Designing a minibinder against SecA

The target is the preprotein translocase subunit SecA from Fulvivirga, possibly a single domain of it.

Target sequence: MFGLFKSKPPKAKIDYLVYRTEVAKYKMMVDDIRQKFSSTKDVVVVCFFKDTYEQLLKLFEVSQVNKGDHDTKFTLFMYEEGEWKAFDGDYEMILADVHPLASVMQDILGYYSGKSSLTCYMSLDNAFFSLFGGERLISLLDSLGIGEYESISHAMVDKSIDQAQKKIEAKVEFPKPANSIDEWMKLNVKE

Starting binder sequence: MKFYKDLKDGELTQEDFEDFILYYHYKKTGDLEEVERYRKSESFRKLVREFAEFFVKFINYFR

The predicted pose of the binder on its target:
């Protein structure tokens, strides 16, 4: 490992955990969040899209019914409602979506009070990647031996996403709202 | 011998793709000597090129 990814510590930024599929993303994100329930820190989860918010509501409601006595220091927000800005101090924030606009990602990063990178969960099986040949990427990932539920987390990928978001931002002047990243790309970005 | 070419400031470089591929090769094999052998192989050079081609296209999709 020494020398393979040696780089200077970054300033606070978005660390993407990228999964091959949306199913894998939800499974692993929910598992990760559940592991945090034993922590004394508040867990704040922010969704950029309503479809993500509603899916997480379902998944956490099922979990809470089955546990009965777990800590309820978990809060789920929609980004557009802005209520997530009220949290300060010592909490852990998780982004359950990626937004295609760099400015949106930078806005939430600007309010994040943590000292480390902000984790963002995403998958490859959506319009953000598939418009650019996502099937080839899956084949390339297979050659690396990456498992179905294994996250891809690397500075090269973070840099690629950031640069793509900046290019989309430069082309989209008055973005139309959407309930999912697929709908957002369809309404705002031409193939 | 290693060499590395920084293509542009603030953009993806060949080292970015090399680091990515070698990182996951190490995660799979757990063997640093194997990683060093792989680094010298044609298979590695080919895969670096393929990932670079994909991600450059991904980033530059919009004209």
């Amino acid at each position: 490992m020494f020398g393979l990814f040696k780089s200077k510590p970054p300033k606070a930024k978005i660390d993407y955990l990228v999964y091959r599929t949306e199913v894998a993303k939800y499974k692993m994100m929910v598992d990760d969040i559940r592991q945090k329930f034993s922590s004394t820190k508040d867990v704040v989860v922010v969704c950029f899209f309503k479809d993500t918010y509603e899916q997480l509501l379902k998944l956490f409601e099922v979990s809470q019914v089955n546990k009965g006595d777990h800590d309820t220091k978990f809060t789920l927000f929609m980004y557009e409602e802005g209520e997530w800005k009220a949290f300060d101090g010592d909490y852990e924030m998780i982004l359950a979506d990626v937004h295609p606009l760099a400015s949106v990602m930078q806005d939430i990063l600007g309010y994040y009070s943590g000292k480390s990178s902000l984790t963002c969960y995403m998958s490859l099986d959506n319009a953000f990647f598939s418009l650019f040949g996502g099937e080839r990427l899956i084949s390339l990932l297979d050659s690396l031996g990456i498992g179905e539920y294994e996250s891809i987390s690397h500075a090269m990928v973070d840099k690629s996403i950031d640069q793509a978001q900046k290019k989309i931002e430069a082309k989209v002047e008055f973005p139309k709202p959407a309930n999912s990243i697929d709908e957002w790309m369809k309404l705002n970005v031409k193939e | 011998m290693k060499f590395y070419k920084d293509l542009k400031d603030g953009e993806l470089t060949q080292e970015d793709f090399e680091d990515f591929i070698l990182y996951y090769h190490y995660k799979k094999t757990g063997d640093l000597e194997e990683v060093e052998r792989y680094r010298k192989s044609e298979s590695f050079r080919k895969l670096v090129r393929e990932f670079a081609e994909f991600f450059v296209k991904f980033i530059n999709y919009f004209r």

All structures and effects on binding described here are computed predictions, not measurements.

The first trial changes binder glycine 10 to leucine, leucine 47 to threonine and arginine 63 to aspartate. Applied to the starting design, these mutations are predicted to favor binding. Asp63 keeps a backbone hydrogen bond to target Lys171 and adds a salt bridge to target Lys167, while positions 10 and 47 only graze the target before and after. An acid plausibly suits these lysines, although its contribution is not isolated. This design becomes the incumbent, the best so far and the basis for further mutations.

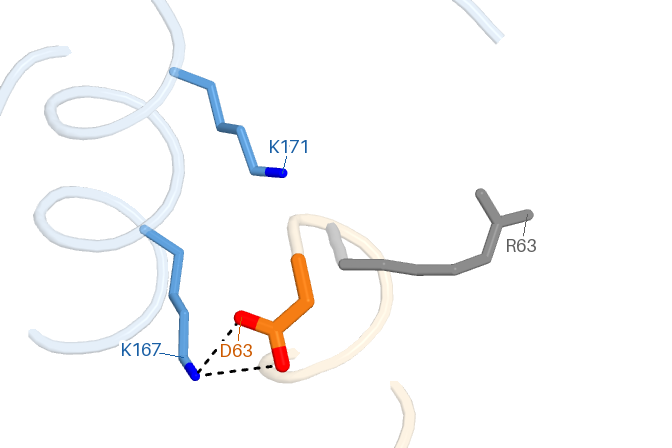
Arginine 63 to aspartate beside target Lys167 and Lys171, with the old side chain gray, the new one orange and target residues blue. Each close-up shows one of several predicted models, with close polar atoms joined by dashes; the discussion ignores those that don't recur across predictions.

The second trial changes glutamate 36 to isoleucine, lysine 57 to isoleucine and phenylalanine 62 to glutamine. According to the prediction, the binder becomes worse at holding the target, so the incumbent stays. Position 36 makes no lasting contact, but Ile57 draws away from target Phe132, and Gln62 gives up target Ala164 and Met185. Either loss of nonpolar contact could be responsible.

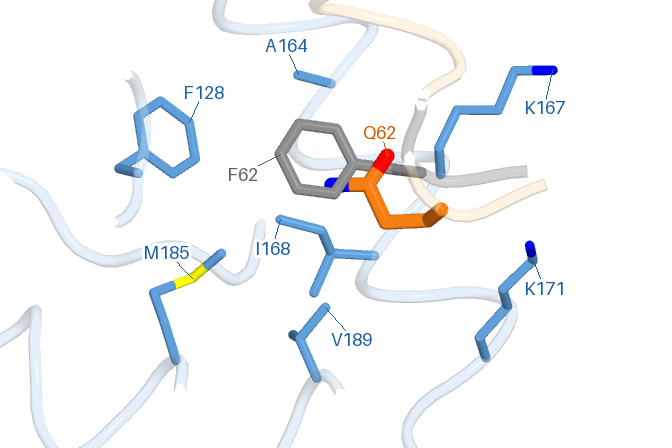
Phenylalanine 62 to glutamine, with target Ala164, Ile168, Met185 and Val189.

The third trial changes phenylalanine 55 to threonine, isoleucine 59 to asparagine and phenylalanine 62 to valine. The bottom line is much poorer predicted binding, and the set is dropped. Thr55 no longer reaches target Leu137 or Met156, and Val62 loses target Ala164, Met185 and Val189. Asn59 gains a hydrogen bond to the backbone of target Ala164, apparently too little to repay so much lost hydrophobic surface.

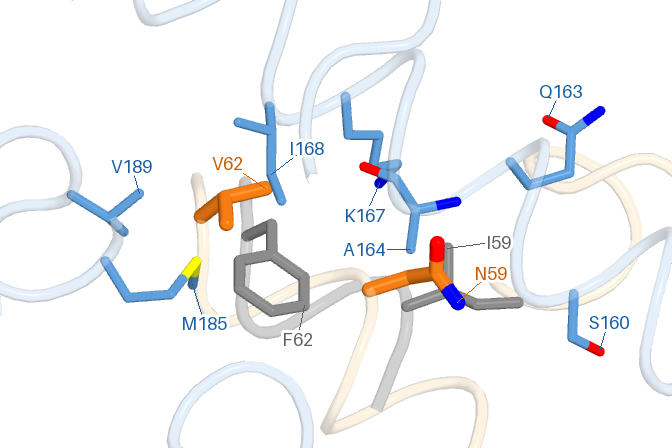
Phenylalanine 62 to valine and isoleucine 59 to asparagine, with target Ala164, Lys167, Ile168 and Met185.

The fourth trial, isoleucine 59 to leucine alone, is expected to weaken binding and is not kept. Both side chains rest against target Ser160 and Gln163, but leucine exchanges target Lys167 for Ala164. Since the two are isomers, the difference probably lies in shape: isoleucine branches closer to the backbone.

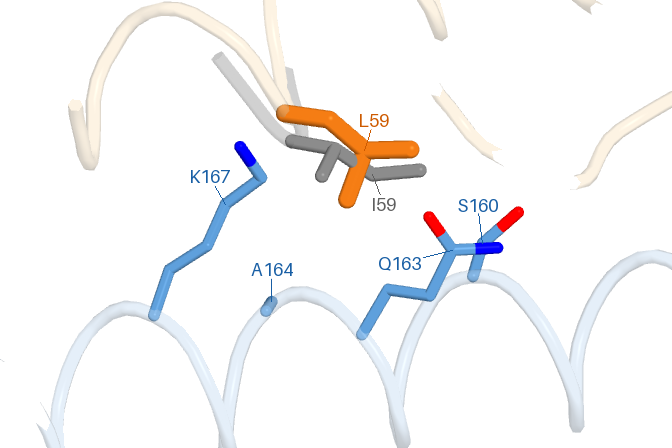
Isoleucine 59 to leucine, with target Ser160, Gln163, Ala164 and Lys167.

The fifth trial changes phenylalanine 20 to glutamine. For binding to the target, this is predicted to be highly detrimental, and Phe20 stays. From the binder's second helix, its ring meets target Leu144, Ile152, His154, Met156 and Val157, of which glutamine retains only His154. The salt bridge from binder Asp16 to target Lys159 also disappears. The ring seems to anchor this helix in a hydrophobic patch that a polar amide fills poorly.

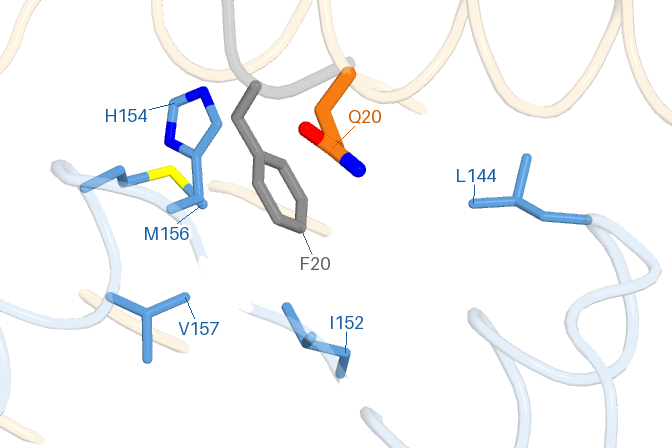
Phenylalanine 20 to glutamine, with target Leu144, Ile152, His154, Met156 and Val157.

The sixth trial changes leucine 12 to isoleucine, phenylalanine 58 to leucine and aspartate 63 to arginine. Relative to the incumbent, these greatly weaken the modelled association and are discarded. Ile12 stays against target Lys159, but Leu58 falls short of target Phe128 and Phe129, and Arg63 forfeits the salt bridge to target Lys167. Lost aromatic contact and reversed charge may both contribute.

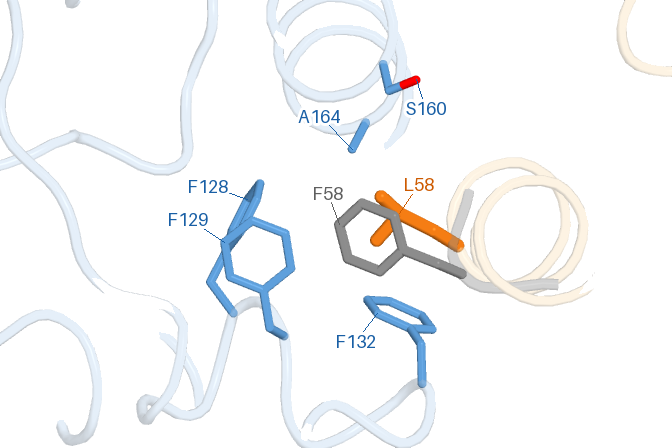
Phenylalanine 58 to leucine, with target Phe128, Phe129, Phe132 and Ala164.

The seventh trial changes glutamate 50 to methionine and lysine 57 to glutamate, both in the fourth helix. Applied to the incumbent, the pair is predicted to favor binding and is carried forward. Met50 lies against target Leu140 as the glutamate does, but offers it a nonpolar partner. Glu57 keeps contact with target Phe132 and forms a salt bridge with target Arg136, which lysine cannot do. Both make chemical sense, and the trial cannot divide the credit.

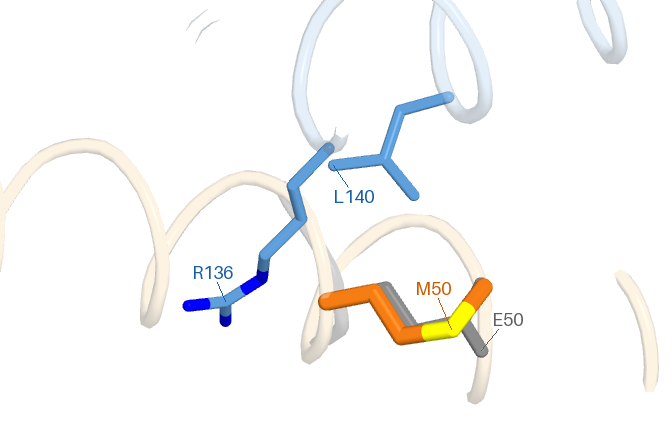
Glutamate 50 to methionine, with target Arg136 and Leu140.

The eighth trial changes glutamate 53 to aspartate and phenylalanine 55 to tyrosine. According to the prediction, they make the binder far worse at holding the target, and neither is kept. Position 53 loses only a glancing contact with target Arg136. Tyr55 hydrogen-bonds to target Gln163 but leaves target Leu137 and Met156, suggesting that its hydroxyl is poorly accommodated at the nonpolar site.

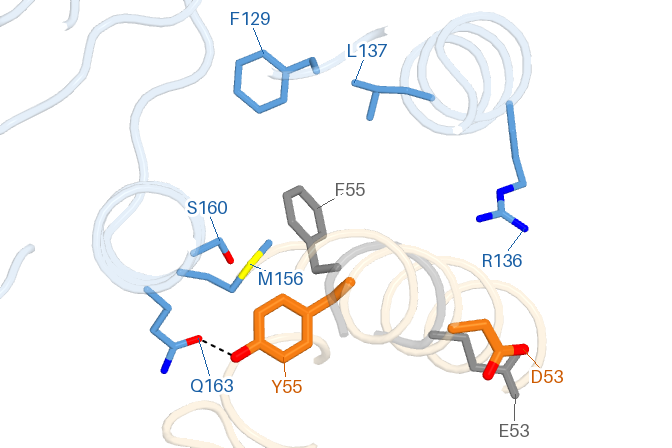
Phenylalanine 55 to tyrosine and glutamate 53 to aspartate, with target Arg136, Leu137, Met156 and Gln163.

The ninth trial changes phenylalanine 58 to tryptophan and isoleucine 59 to leucine. Together they are expected to leave binding about as it is, so the incumbent stands. Trp58 adds contacts with target Ser160 and Ile161 and a hydrogen bond to the backbone of target Phe128. Meanwhile Leu59 loses target Ser160, and binder Phe20 loses its backbone hydrogen bond to target His154. Gains and losses may be cancelling.

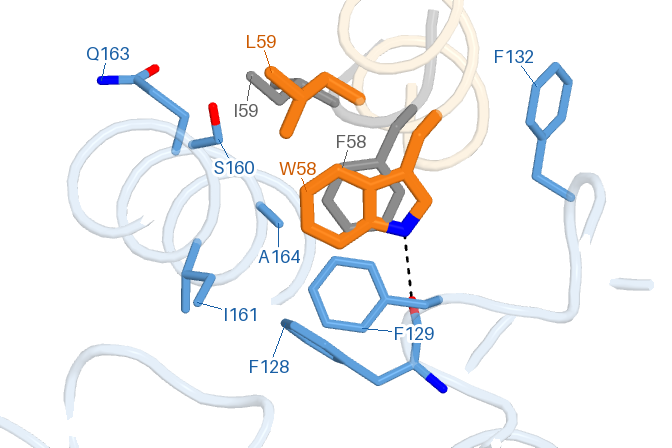
Phenylalanine 58 to tryptophan and isoleucine 59 to leucine, with target Phe128, Ser160, Ile161 and Gln163.

The tenth trial changes only phenylalanine 58 to tryptophan. For binding to the target, this is predicted to be beneficial, and it joins the incumbent. The indole keeps target Phe128, Phe129, Phe132 and Ala164, extends to Ser160 and Ile161, and hydrogen-bonds to the Phe128 backbone. It probably fills the site more fully while satisfying its ring NH. The comparison suggests that Leu59 masks this gain in the ninth trial: a neutral pair can conceal a useful mutation.

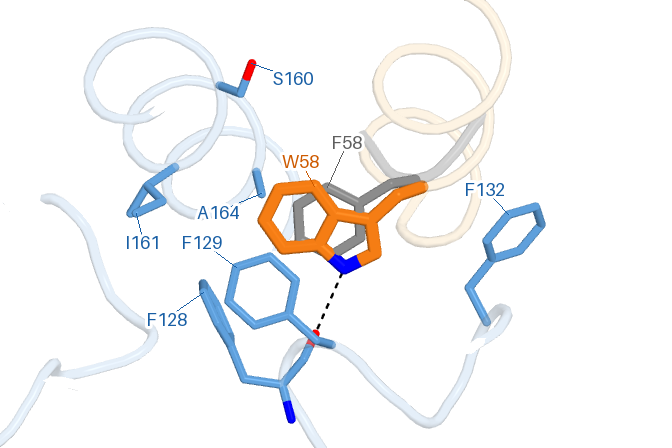
Phenylalanine 58 to tryptophan, with target Phe128, Phe129, Phe132 and Ile161.

The eleventh trial changes phenylalanine 17 to leucine, lysine 28 to phenylalanine and tyrosine 61 to lysine. The net result is much poorer predicted binding, and the set is rejected. Leu17 still meets target Met156 and Phe28 settles against target Gly145, but Lys61 loses the tyrosine's close fit with target Leu131 and Phe132. That missing ring is the likeliest cause, though it is not tested alone.

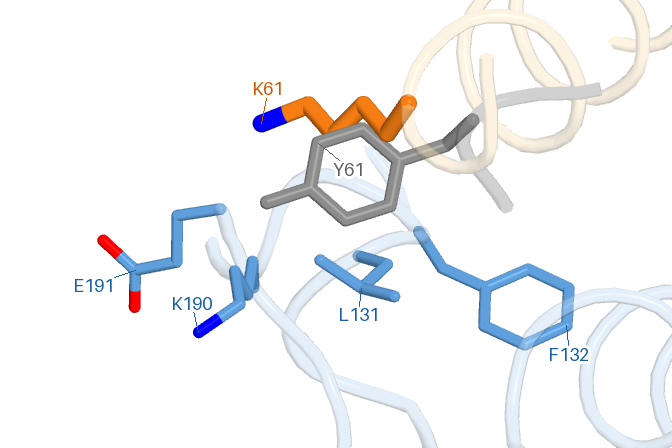
Tyrosine 61 to lysine, with target Leu131, Phe132 and Lys190.

The twelfth trial changes glutamate 57 to aspartate. Relative to the incumbent, this does not appreciably alter the modelled association, and Glu57 remains. The shorter acid still touches target Phe132 and pairs with target Arg136, so charge appears to matter more than length here.

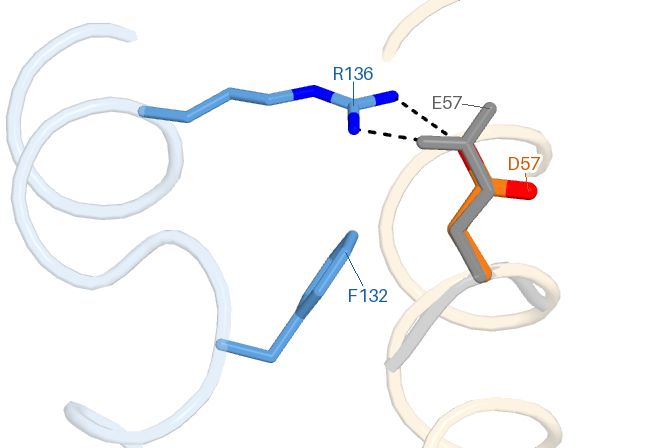
Glutamate 57 to aspartate, with target Phe132 and Arg136.

The thirteenth trial changes isoleucine 59 to asparagine. Applied to the incumbent, it is predicted to disfavor binding and is dropped. Asn59 hydrogen-bonds to the target backbone at Ser160 and Ala164, but gives up close packing against target Ser160, Gln163 and Lys167. Taken with the leucine result, this suggests that isoleucine's particular fit is worth more than added polar bonds.

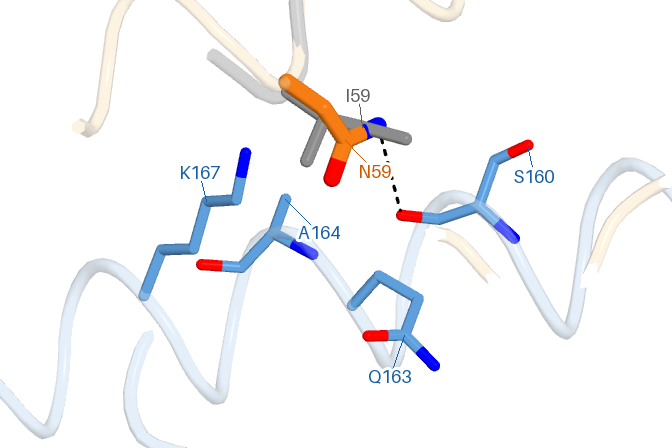
Isoleucine 59 to asparagine, with target Ser160, Gln163, Ala164 and Lys167.

The fourteenth trial changes tyrosine 24 to phenylalanine and tyrosine 61 to phenylalanine. The pair is expected to leave binding essentially as it is, and both tyrosines stay. Phe24 loses hydrogen bonds to the target backbone at Ser151 and Ser153, while keeping target Ile146 and Ile152 and adding Leu144. Phe61 still covers target Leu131 and Phe132. Neither hydroxyl appears essential.

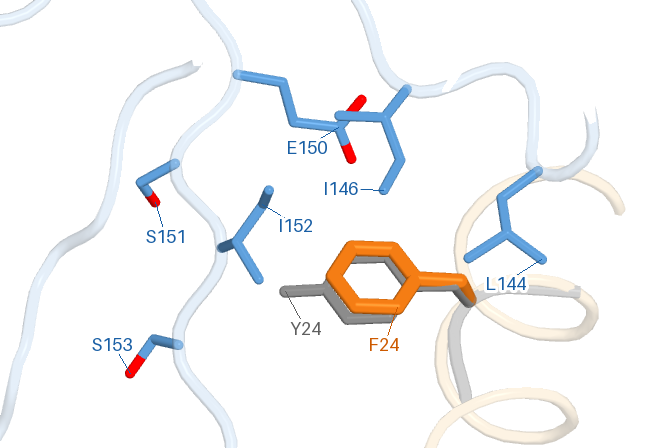
Tyrosine 24 to phenylalanine, with target Leu144, Ile146, Ser151, Ile152 and Ser153.

The fifteenth trial changes aspartate 19 to histidine. On balance, predicted binding is unaffected, and Asp19 is retained. Histidine preserves the hydrogen bond to target His154 and also reaches target Met1 and the backbone of target Gly3. These extra contacts bring no evident gain, for reasons the structure does not make clear.

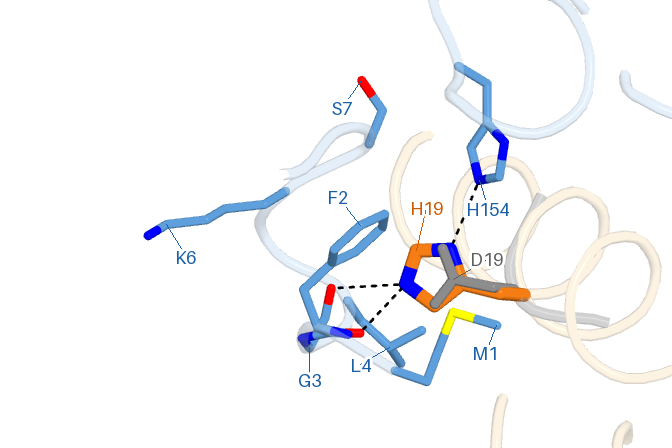
Aspartate 19 to histidine, with target Met1, Gly3 and His154.

The sixteenth trial changes glutamate 57 to arginine, tryptophan 58 to phenylalanine and aspartate 63 to arginine. These are expected to weaken binding greatly, and the incumbent stands. Arg57 puts a positive charge beside target Arg136 in place of a salt bridge, and Arg63 loses the pairing with target Lys167. Phe58 gives up target Ile161 and the hydrogen bond to target Phe128. Earlier trials suggest that the smaller ring accounts for some of the loss, with the charge reversals probably adding to it.

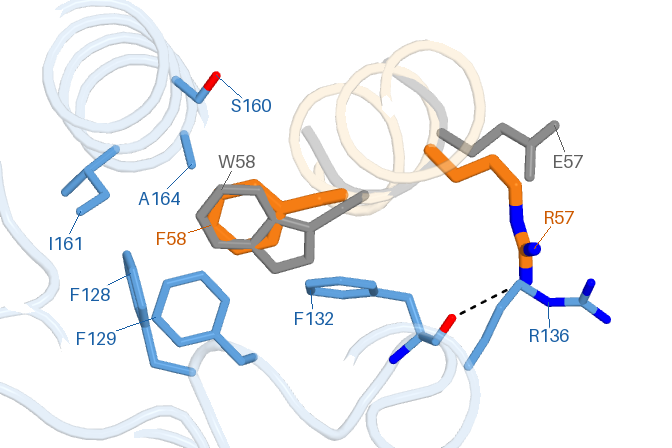
Tryptophan 58 to phenylalanine and glutamate 57 to arginine, with target Phe128, Phe132, Arg136 and Ile161.

The seventeenth trial changes tyrosine 24 to serine. For binding to the target, this is predicted to be neutral, and Tyr24 stays. Serine loses target Ile146 and Ile152 and the hydrogen bonds to the target backbone, but touches target Leu144, while binder Lys27 takes up a bond to the backbone of target Ser151. This may compensate, or position 24 may simply contribute less than its contacts suggest.

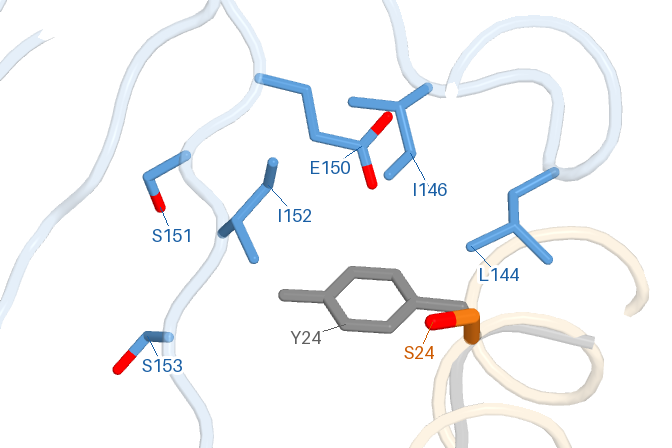
Tyrosine 24 to serine, with target Leu144, Ile146, Ser151 and Ile152.

The best design overall is the incumbent from the tenth trial, carrying Leu10, Thr47, Met50, Glu57, Trp58 and Asp63. It is predicted to bind far better than the starting design, and its interface is modelled with confidence.

Final binder sequence: MKFYKDLKDLELTQEDFEDFILYYHYKKTGDLEEVERYRKSESFRKTVRMFAEFFVEWINYFD

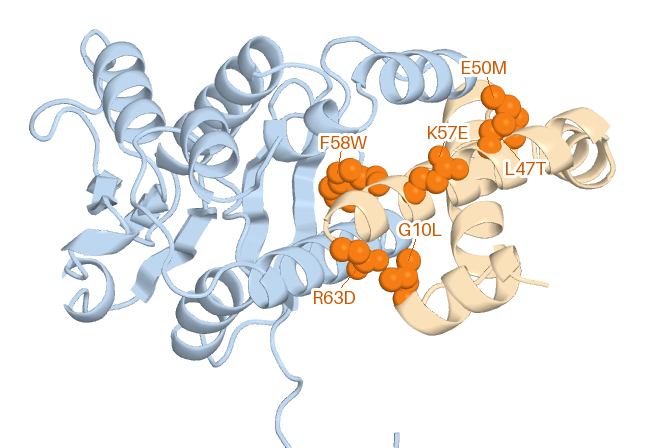
The whole final complex, with the target pale blue, the binder pale orange and side chains that differ from the start as orange spheres.

Against this target, the predictions favor a binder with aromatic anchors on two helices. The clearest evidence is for Phe20, in the target patch around Leu144, Ile152 and Val157, and for Trp58, among target Phe128, Phe129 and Phe132. Beside the tryptophan, position 59 does better with isoleucine than with leucine or asparagine. Combined mutations also support keeping phenylalanine at binder positions 55 and 62 and an aromatic ring at 61.

Around this core, the predictions favor designs with an acid of either length at 57 facing target Arg136, aspartate at 63 facing target Lys167, and perhaps methionine at 50 against target Leu140, although each of these gains comes with other mutations. Binder positions 19 and 24 tolerate the substitutions tried. The changes to avoid are arginine at 57 or 63, smaller or polar replacements for the core rings, and hydrogen bonds gained at the cost of hydrophobic fit.